Much of this site on a DUF1330 domain-containing protein is made of loops, where carboxylates, amides and exposed backbone lie beside hydrophobic side chains. A binder has to cover the greasy groups while compensating the polar ones for the water it displaces. The binder here is a nanobody (VHH). All structures and binding effects below are computed predictions, not experimental findings.

Target sequence: MTAPAYVLVRSDDLQLTPELGEYVRSVDASLTAYGAEILVQNLPARVLEGSWGGFVTLLRFADPASAERWYDSPEYRAVRHLRQQSSTPTAIIVEGVAPGHISADLADIFGLR

Starting nanobody: QVQLVETGGGLVQPGGSLRLSCTASGFTFSSYTMNWVRQAPGKGLEWLSSIGYKTGKITYADSVKGRFTISRDNAKNTLYLQMNSLQPDDTAVYFCARLAYDPYRILGVYWGQGTQVTVSS

Computed backbone of the complex, before any changes:
Amino acid sequence: MTAPAYVLVRSDDLQLTPELGEYVRSVDASLTAYGAEILVQNLPARVLEGSWGGFVTLLRFADPASAERWYDSPEYRAVRHLRQQSSTPTAIIVEGVAPGHISADLADIFGLR
Amino acid sequence: QVQLVETGGGLVQPGGSLRLSCTASGFTFSSYTMNWVRQAPGKGLEWLSSIGYKTGKITYADSVKGRFTISRDNAKNTLYLQMNSLQPDDTAVYFCARLAYDPYRILGVYWGQGTQVTVSS
Repeated sequence: MTAPAYVLVRSDDLQLTPELGEYVRSVDASLTAYGAEILVQNLPARVLEGSWGGFVTLLRFADPASAERWYDSPEYRAVRHLRQQSSTPTAIIVEGVAPGHISADLADIFGLR
Repeated sequence: QVQLVETGGGLVQPGGSLRLSCTASGFTFSSYTMNWVRQAPGKGLEWLSSIGYKTGKITYADSVKGRFTISRDNAKNTLYLQMNSLQPDDTAVYFCARLAYDPYRILGVYWGQGTQVTVSS
């Protein structure tokens, strides 16, 4: 039983191009093939503090290996360039926490008082 | 509040040039992609060009590629559109635009009031 994994994409410099349109119409096949759930897709953010002009996409996968297989898959690589051409992207995989995690657990992990 | 103010429109003969400006306030201009769009009489909105902020990616609609040049000056919070080789079909109200968060819809747009460009003999 592994923790879920998340893929976060920040799309700076987003250009509303025909290529972006092709990407959004075609990317679902790759996502479905690797069990991805779209939680947020290419939305602007309401800024609470600091500055943030980029658009956010957030995907959930069953585990980090599934996210890695999706990102490098033939299915995703067939369309990945369309997204990359239409923005200045940053994309990361992060792991979720174990069930029952609370914020105070982090204090013990880092030795914070 | 976000404000966008377009200037620089006017009457010009075919083949002429104009430079539009858009002054922005109420947000961190240097953190947003900016756009030019236009609306010809009796027609819908037409997207013309976008310019990014991190790497400065630029795109143009085919209808203006090679004739129009988008640029920005982040120190002056100003977006520009240099328009060359103007033709009667370029007659329109020109707007600068920024995409926006809208709490009742996922995506909104801030627009300026627009500036009229008329290309006529």

Residues are numbered sequentially along each chain, not by an antibody scheme. Each mutant is built on, and compared with, the incumbent, meaning the best design so far.

T33R replaces a CDR1 threonine that hydrogen-bonds to the backbone of target L14. Given this substitution, the nanobody is predicted to bind worse. No reliable bound arrangement emerges, possibly because arginine is too long to fit so near the target's loop. The starting design remains the incumbent.

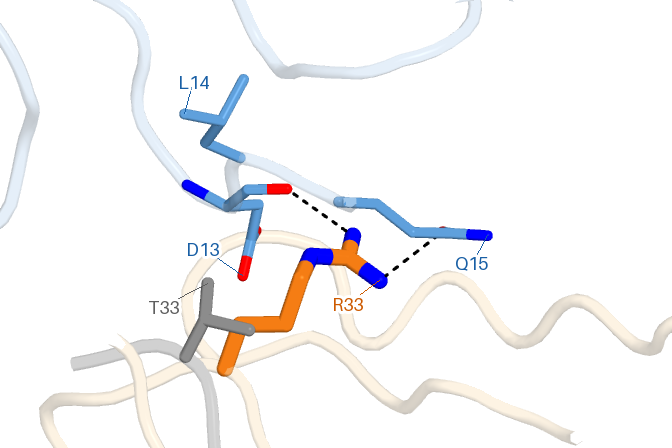
T33R near target D13, L14 and Q15, with the old side chain in gray, the new one in orange and target residues in blue. In every panel, a dashed line is a polar contact in that particular model; the description keeps to bonds found in a majority of the models.

T33V swaps the same threonine's hydroxyl for a methyl, leaving the side chain unable to bond to target L14. In the model, this seems to help binding. V33 rests against target D13. Elsewhere, binder W47 meets target T17 and P18 and binder S50 hydrogen-bonds to target Q15, while binder Y53 leaves target G53. A compact nonpolar group may let the surrounding surface seat better. T33V is carried forward.

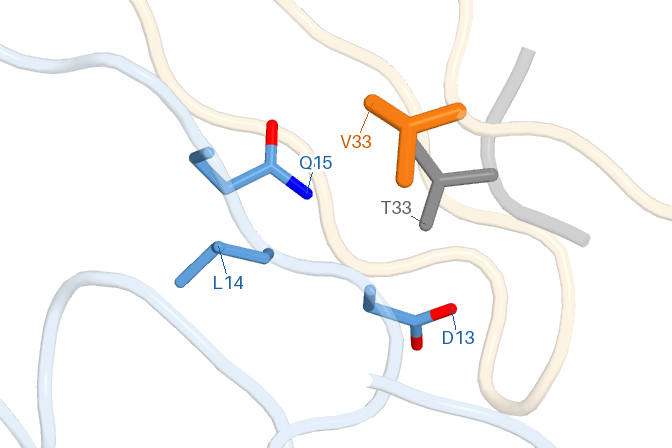
T33V with target D13, L14 and Q15.

G52A adds a methyl to a CDR2 glycine that just grazes target D13 and Q15. The prediction flags a large affinity loss. The mutant cannot be placed on the target with confidence, which suggests that there is no room for a side chain or that the loop needs glycine's backbone freedom. G52 stays.

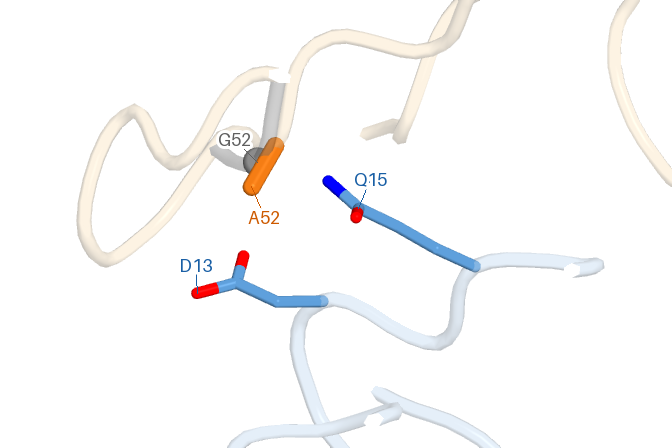
G52A beside target D13 and Q15.

V33R and Y104F are made together. Binder V33 lies against target D13, and Y104 in CDR3 both contacts and hydrogen-bonds to target R46. What the pair does to predicted binding is reduce it sharply. There is no dependable complex to inspect. Arginine is a plausible culprit given T33R, but the missing tyrosine hydroxyl may also matter. Neither substitution is kept.

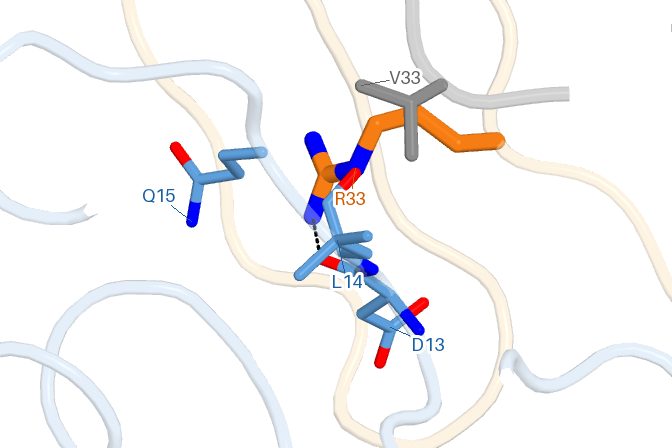
V33R with target D13, L14 and Q15.

K57T shortens a CDR2 lysine that touches target S87 and hydrogen-bonds to the backbone of target Q84, Q85 and S87, while its own backbone bonds to target Q15. With threonine here, the nanobody is expected to bind worse. Of those interactions only the Q15 bond survives, and the contacts that binder W47 and S50 gained earlier also go. Threonine is probably too short to reach the carbonyls at the end of the target's helix. K57 stays.

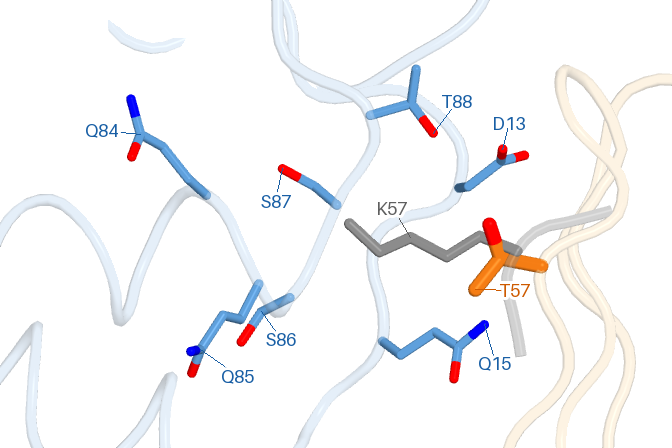
K57T with target D13, Q15 and the stretch from Q84 to T88.

K54R alters a CDR2 lysine that forms a salt bridge with target D12, bonds through its backbone to target D13 and sits near the positive charge of target R10. The substitution seems not to matter for computed binding. Arginine reproduces the same contacts, so attraction and repulsion presumably balance much as before. The incumbent stands.

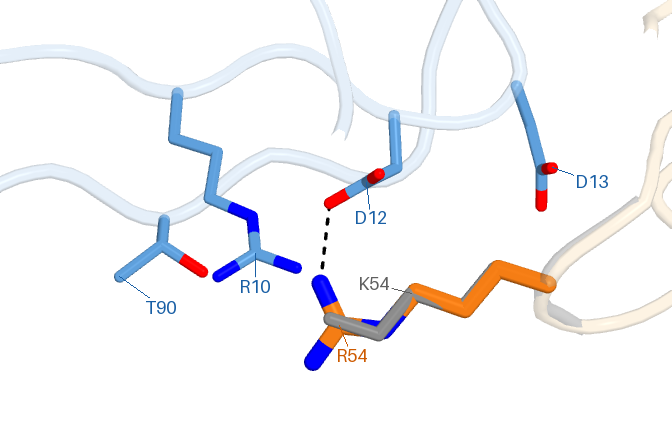
K54R among target R10, D12, D13 and T90.

I51P changes a CDR2 isoleucine in marginal contact with target Q15. It is flagged for a severe loss of predicted affinity, and the model settles on no clear binding mode. Proline removes a backbone NH and restricts the chain, so it may distort the strand leading into the CDR2 loop. I51 is retained.

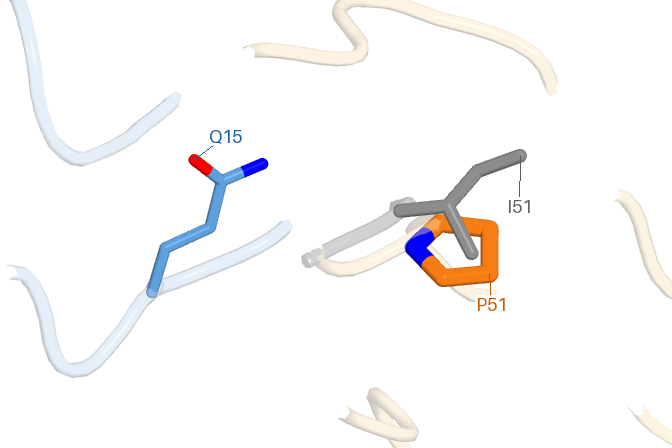
I51P near target Q15.

K54S and V109F come as a pair. Binder K54 holds the salt bridge to target D12, whereas V109 in CDR3 has no persistent contact with the target. Relative to the incumbent, their modelled effect is to improve binding. S54 still touches target D12 and keeps the backbone bond to target D13, shedding both the salt bridge and the like charge near target R10. F109 reaches target L16, although binder S50 and K57 lose hydrogen bonds to target Q15. Covering a leucine with an aromatic ring could explain the gain, but this mutant alone cannot divide the credit. Both substitutions are carried forward.

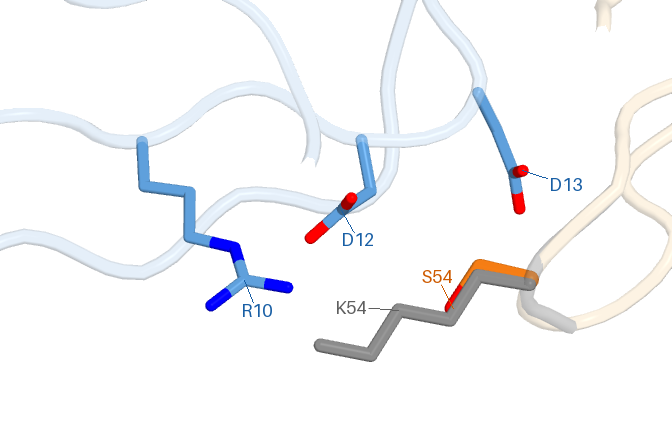
K54S with target R10, D12 and D13.

G52L puts a leucine where glycine skims target D13 and Q15. If the nanobody receives it, binding is predicted to be far worse. L52 presses against both residues and the binder shifts on the target. Binder Y53 gains a bond to the backbone of target D13 and binder L99 meets target L16, but binder W47 leaves target T17 and P18, and binder T55 loses a bond to target D13. As with alanine, the likely trouble is a side chain where the fit allows none. The mutant is dropped.

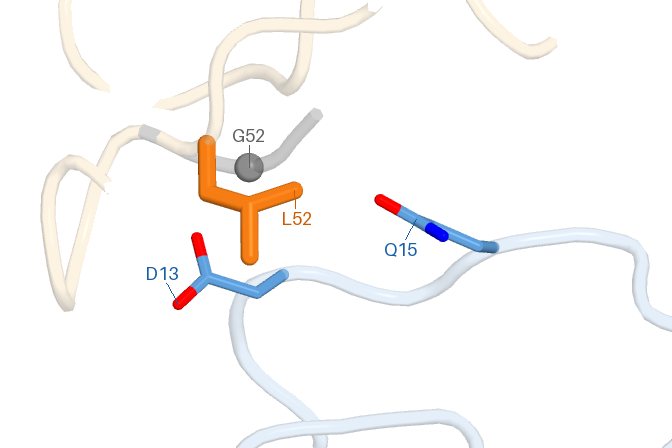
G52L beside target D13 and Q15.

R105Y replaces a CDR3 arginine that only brushes target P44. This appears to make no real difference to predicted binding. Tyrosine is just as peripheral, which probably explains the tolerance. Binder K57 regains its backbone bond to target Q15, while binder P103 loses one to target R46. The incumbent keeps R105.

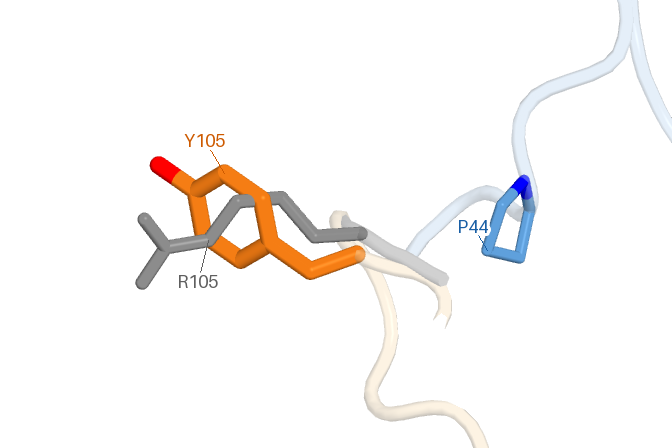
R105Y near target P44.

T59Q and D102L change two loops at once. In CDR2, T59 contacts target Q15 and T17 and hydrogen-bonds to the former; in CDR3, D102 lightly touches target P44. The prediction marks the pair as roughly neutral for affinity. Q59 keeps the packing but trades the Q15 bond for one to the backbone of target Q85, and L102 stays on the fringe. Among other adjustments, backbone bonds from binder P103 to target A45 and R46 give way to one between binder Y104 and target P44. Gains and losses may cancel, and neither substitution is adopted.

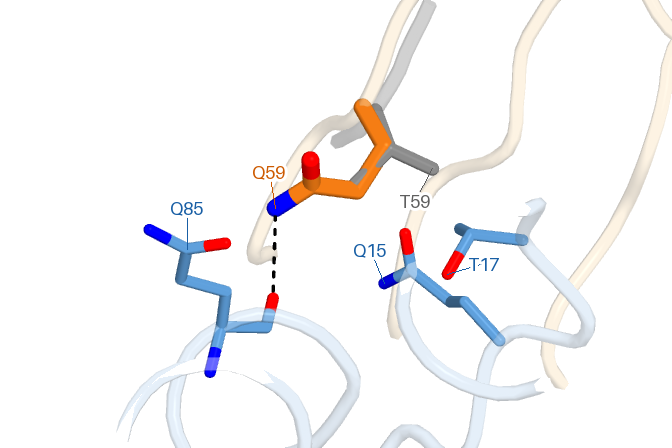
T59Q with target Q15, T17 and Q85.

S50T and R105M alter two lightly engaged binder residues, S50 in CDR2 next to target Q15 and R105 next to target P44. Their effect on computed binding is to reduce it greatly. T50 lies against target Q15, and M105 makes no lasting contact. Binder G56 gains a backbone bond to target D13, but binder W47 loses target T17 and P18, and binder T59 also loses T17. The extra methyl may lever that part of the target's loop away, though a contribution from methionine cannot be excluded. Both are discarded.

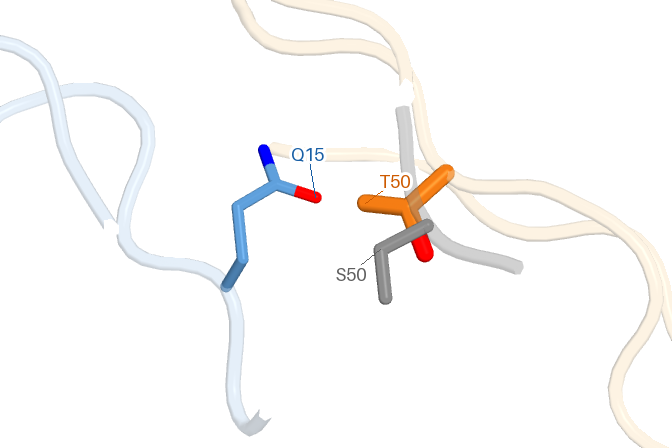
S50T beside target Q15.

D102E adds a methylene to the CDR3 aspartate that grazes target P44. With this substitution, the nanobody is predicted to bind better. E102 itself still hardly meets the target. Binder Y104 gains a backbone bond to target P44, and binder P103 loses those to target A45 and R46. The same exchange occurs in the neutral T59Q and D102L mutant, so the contacts do not explain the gain. D102E joins the incumbent.

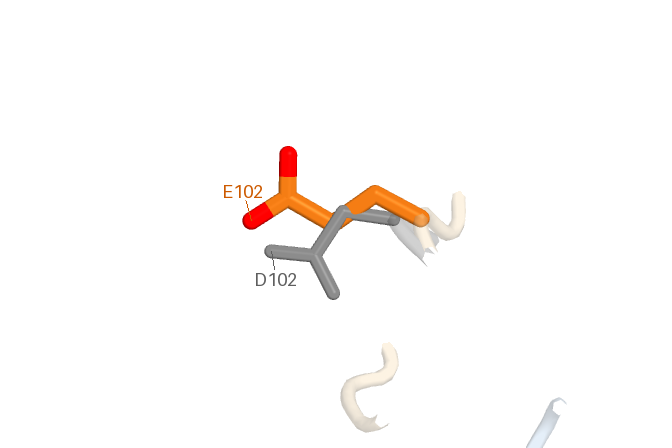
D102E, with no target residue close enough to be drawn.

F109D puts a carboxylate in place of the CDR3 ring that covers target L16. In the model, it seems to hurt binding badly, and no trustworthy complex forms. Losing the hydrophobic contact and bringing a charge next to leucine are both likely costs. F109 stays.

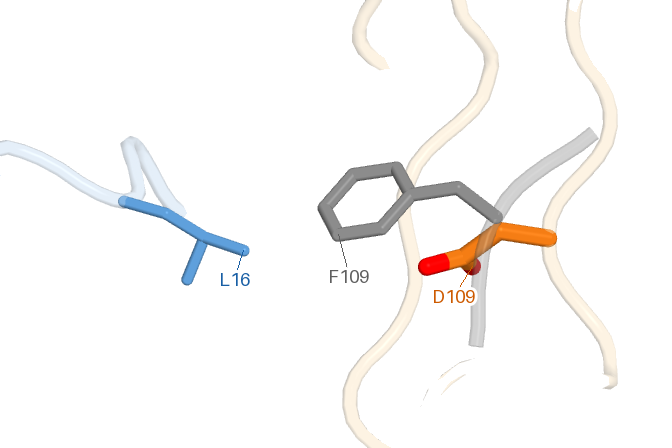
F109D laid onto the earlier design's pose, with target L16.

S54K restores lysine where serine touches target D12 and bonds through its backbone to target D13. The forecast is essentially no change in affinity. The salt bridge to D12 returns, along with the like charge near target R10, and the two may offset each other. Binder T59 gains a backbone bond to target Q15 as binder K57 loses its bond to target Q84. This indifference points to V109F as the likely source of the earlier paired gain. S54 is retained.

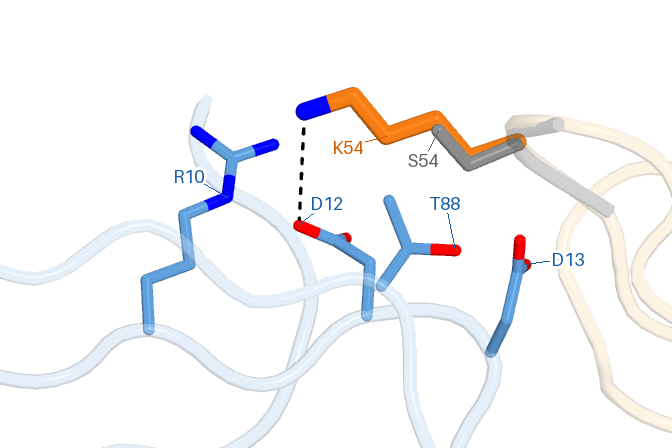
S54K among target R10, D12, D13 and T88.

K57R keeps the charge of a lysine that now contacts target D13, Q15 and S87 and hydrogen-bonds to the backbone of target Q84 and S87. What it does to predicted binding is reduce it. R57 keeps the S87 bond and adds a backbone bond to target Q15, but it bonds to target Q85 instead of Q84 and no longer touches target D13. The broad guanidinium probably fits this spot less well than lysine's compact tip. K57 stays.

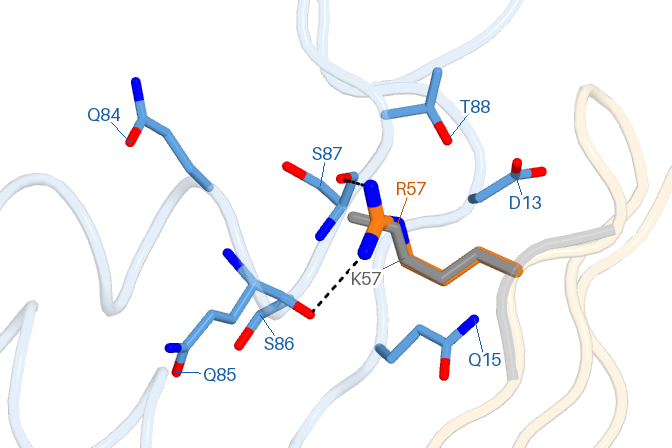
K57R with target D13, Q15 and the stretch from Q84 to T88.

The best design overall carries T33V, K54S, D102E and V109F. It is predicted to bind far better than the starting nanobody, and its interface is modelled with confidence.

Final sequence: QVQLVETGGGLVQPGGSLRLSCTASGFTFSSYVMNWVRQAPGKGLEWLSSIGYSTGKITYADSVKGRFTISRDNAKNTLYLQMNSLQPDDTAVYFCARLAYEPYRILGFYWGQGTQVTVSS

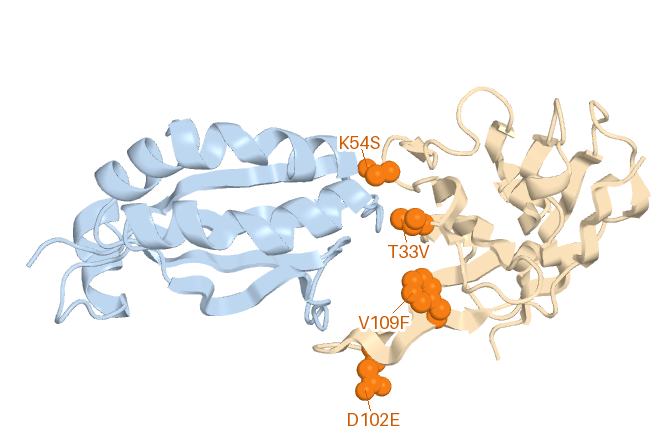
The whole final complex, with the target in pale blue, the binder in pale orange and the side chains that differ from the start as orange spheres.

For this target, the predictions favor a close, hydrogen-bonded fit from CDR2 with hydrophobic packing alongside. Binder Y53, S54, T55, K57 and T59 follow the target from D12 to T17, and framework W47 covers target T17 and P18. In CDR3, L99, Y101 and I106 gather on target F55, while P103 and Y104 lie against target R46. Most of these roles are read from the modelled structure and are untested by substitution.

Among the binder positions varied, the predictions prefer a compact nonpolar valine at 33, glycine at 52, lysine at 57 to reach the backbone of target Q84 and S87, and a large hydrophobic side chain such as phenylalanine at 109 against target L16. Glutamate outperforms aspartate at 102 for no evident reason. Position 54 accepts serine, lysine or arginine, and 105 accepts arginine or tyrosine. The predictions argue against arginine at 33, proline at 51, added bulk at 52, threonine or arginine at 57, aspartate at 109, and the combination of S50T with R105M.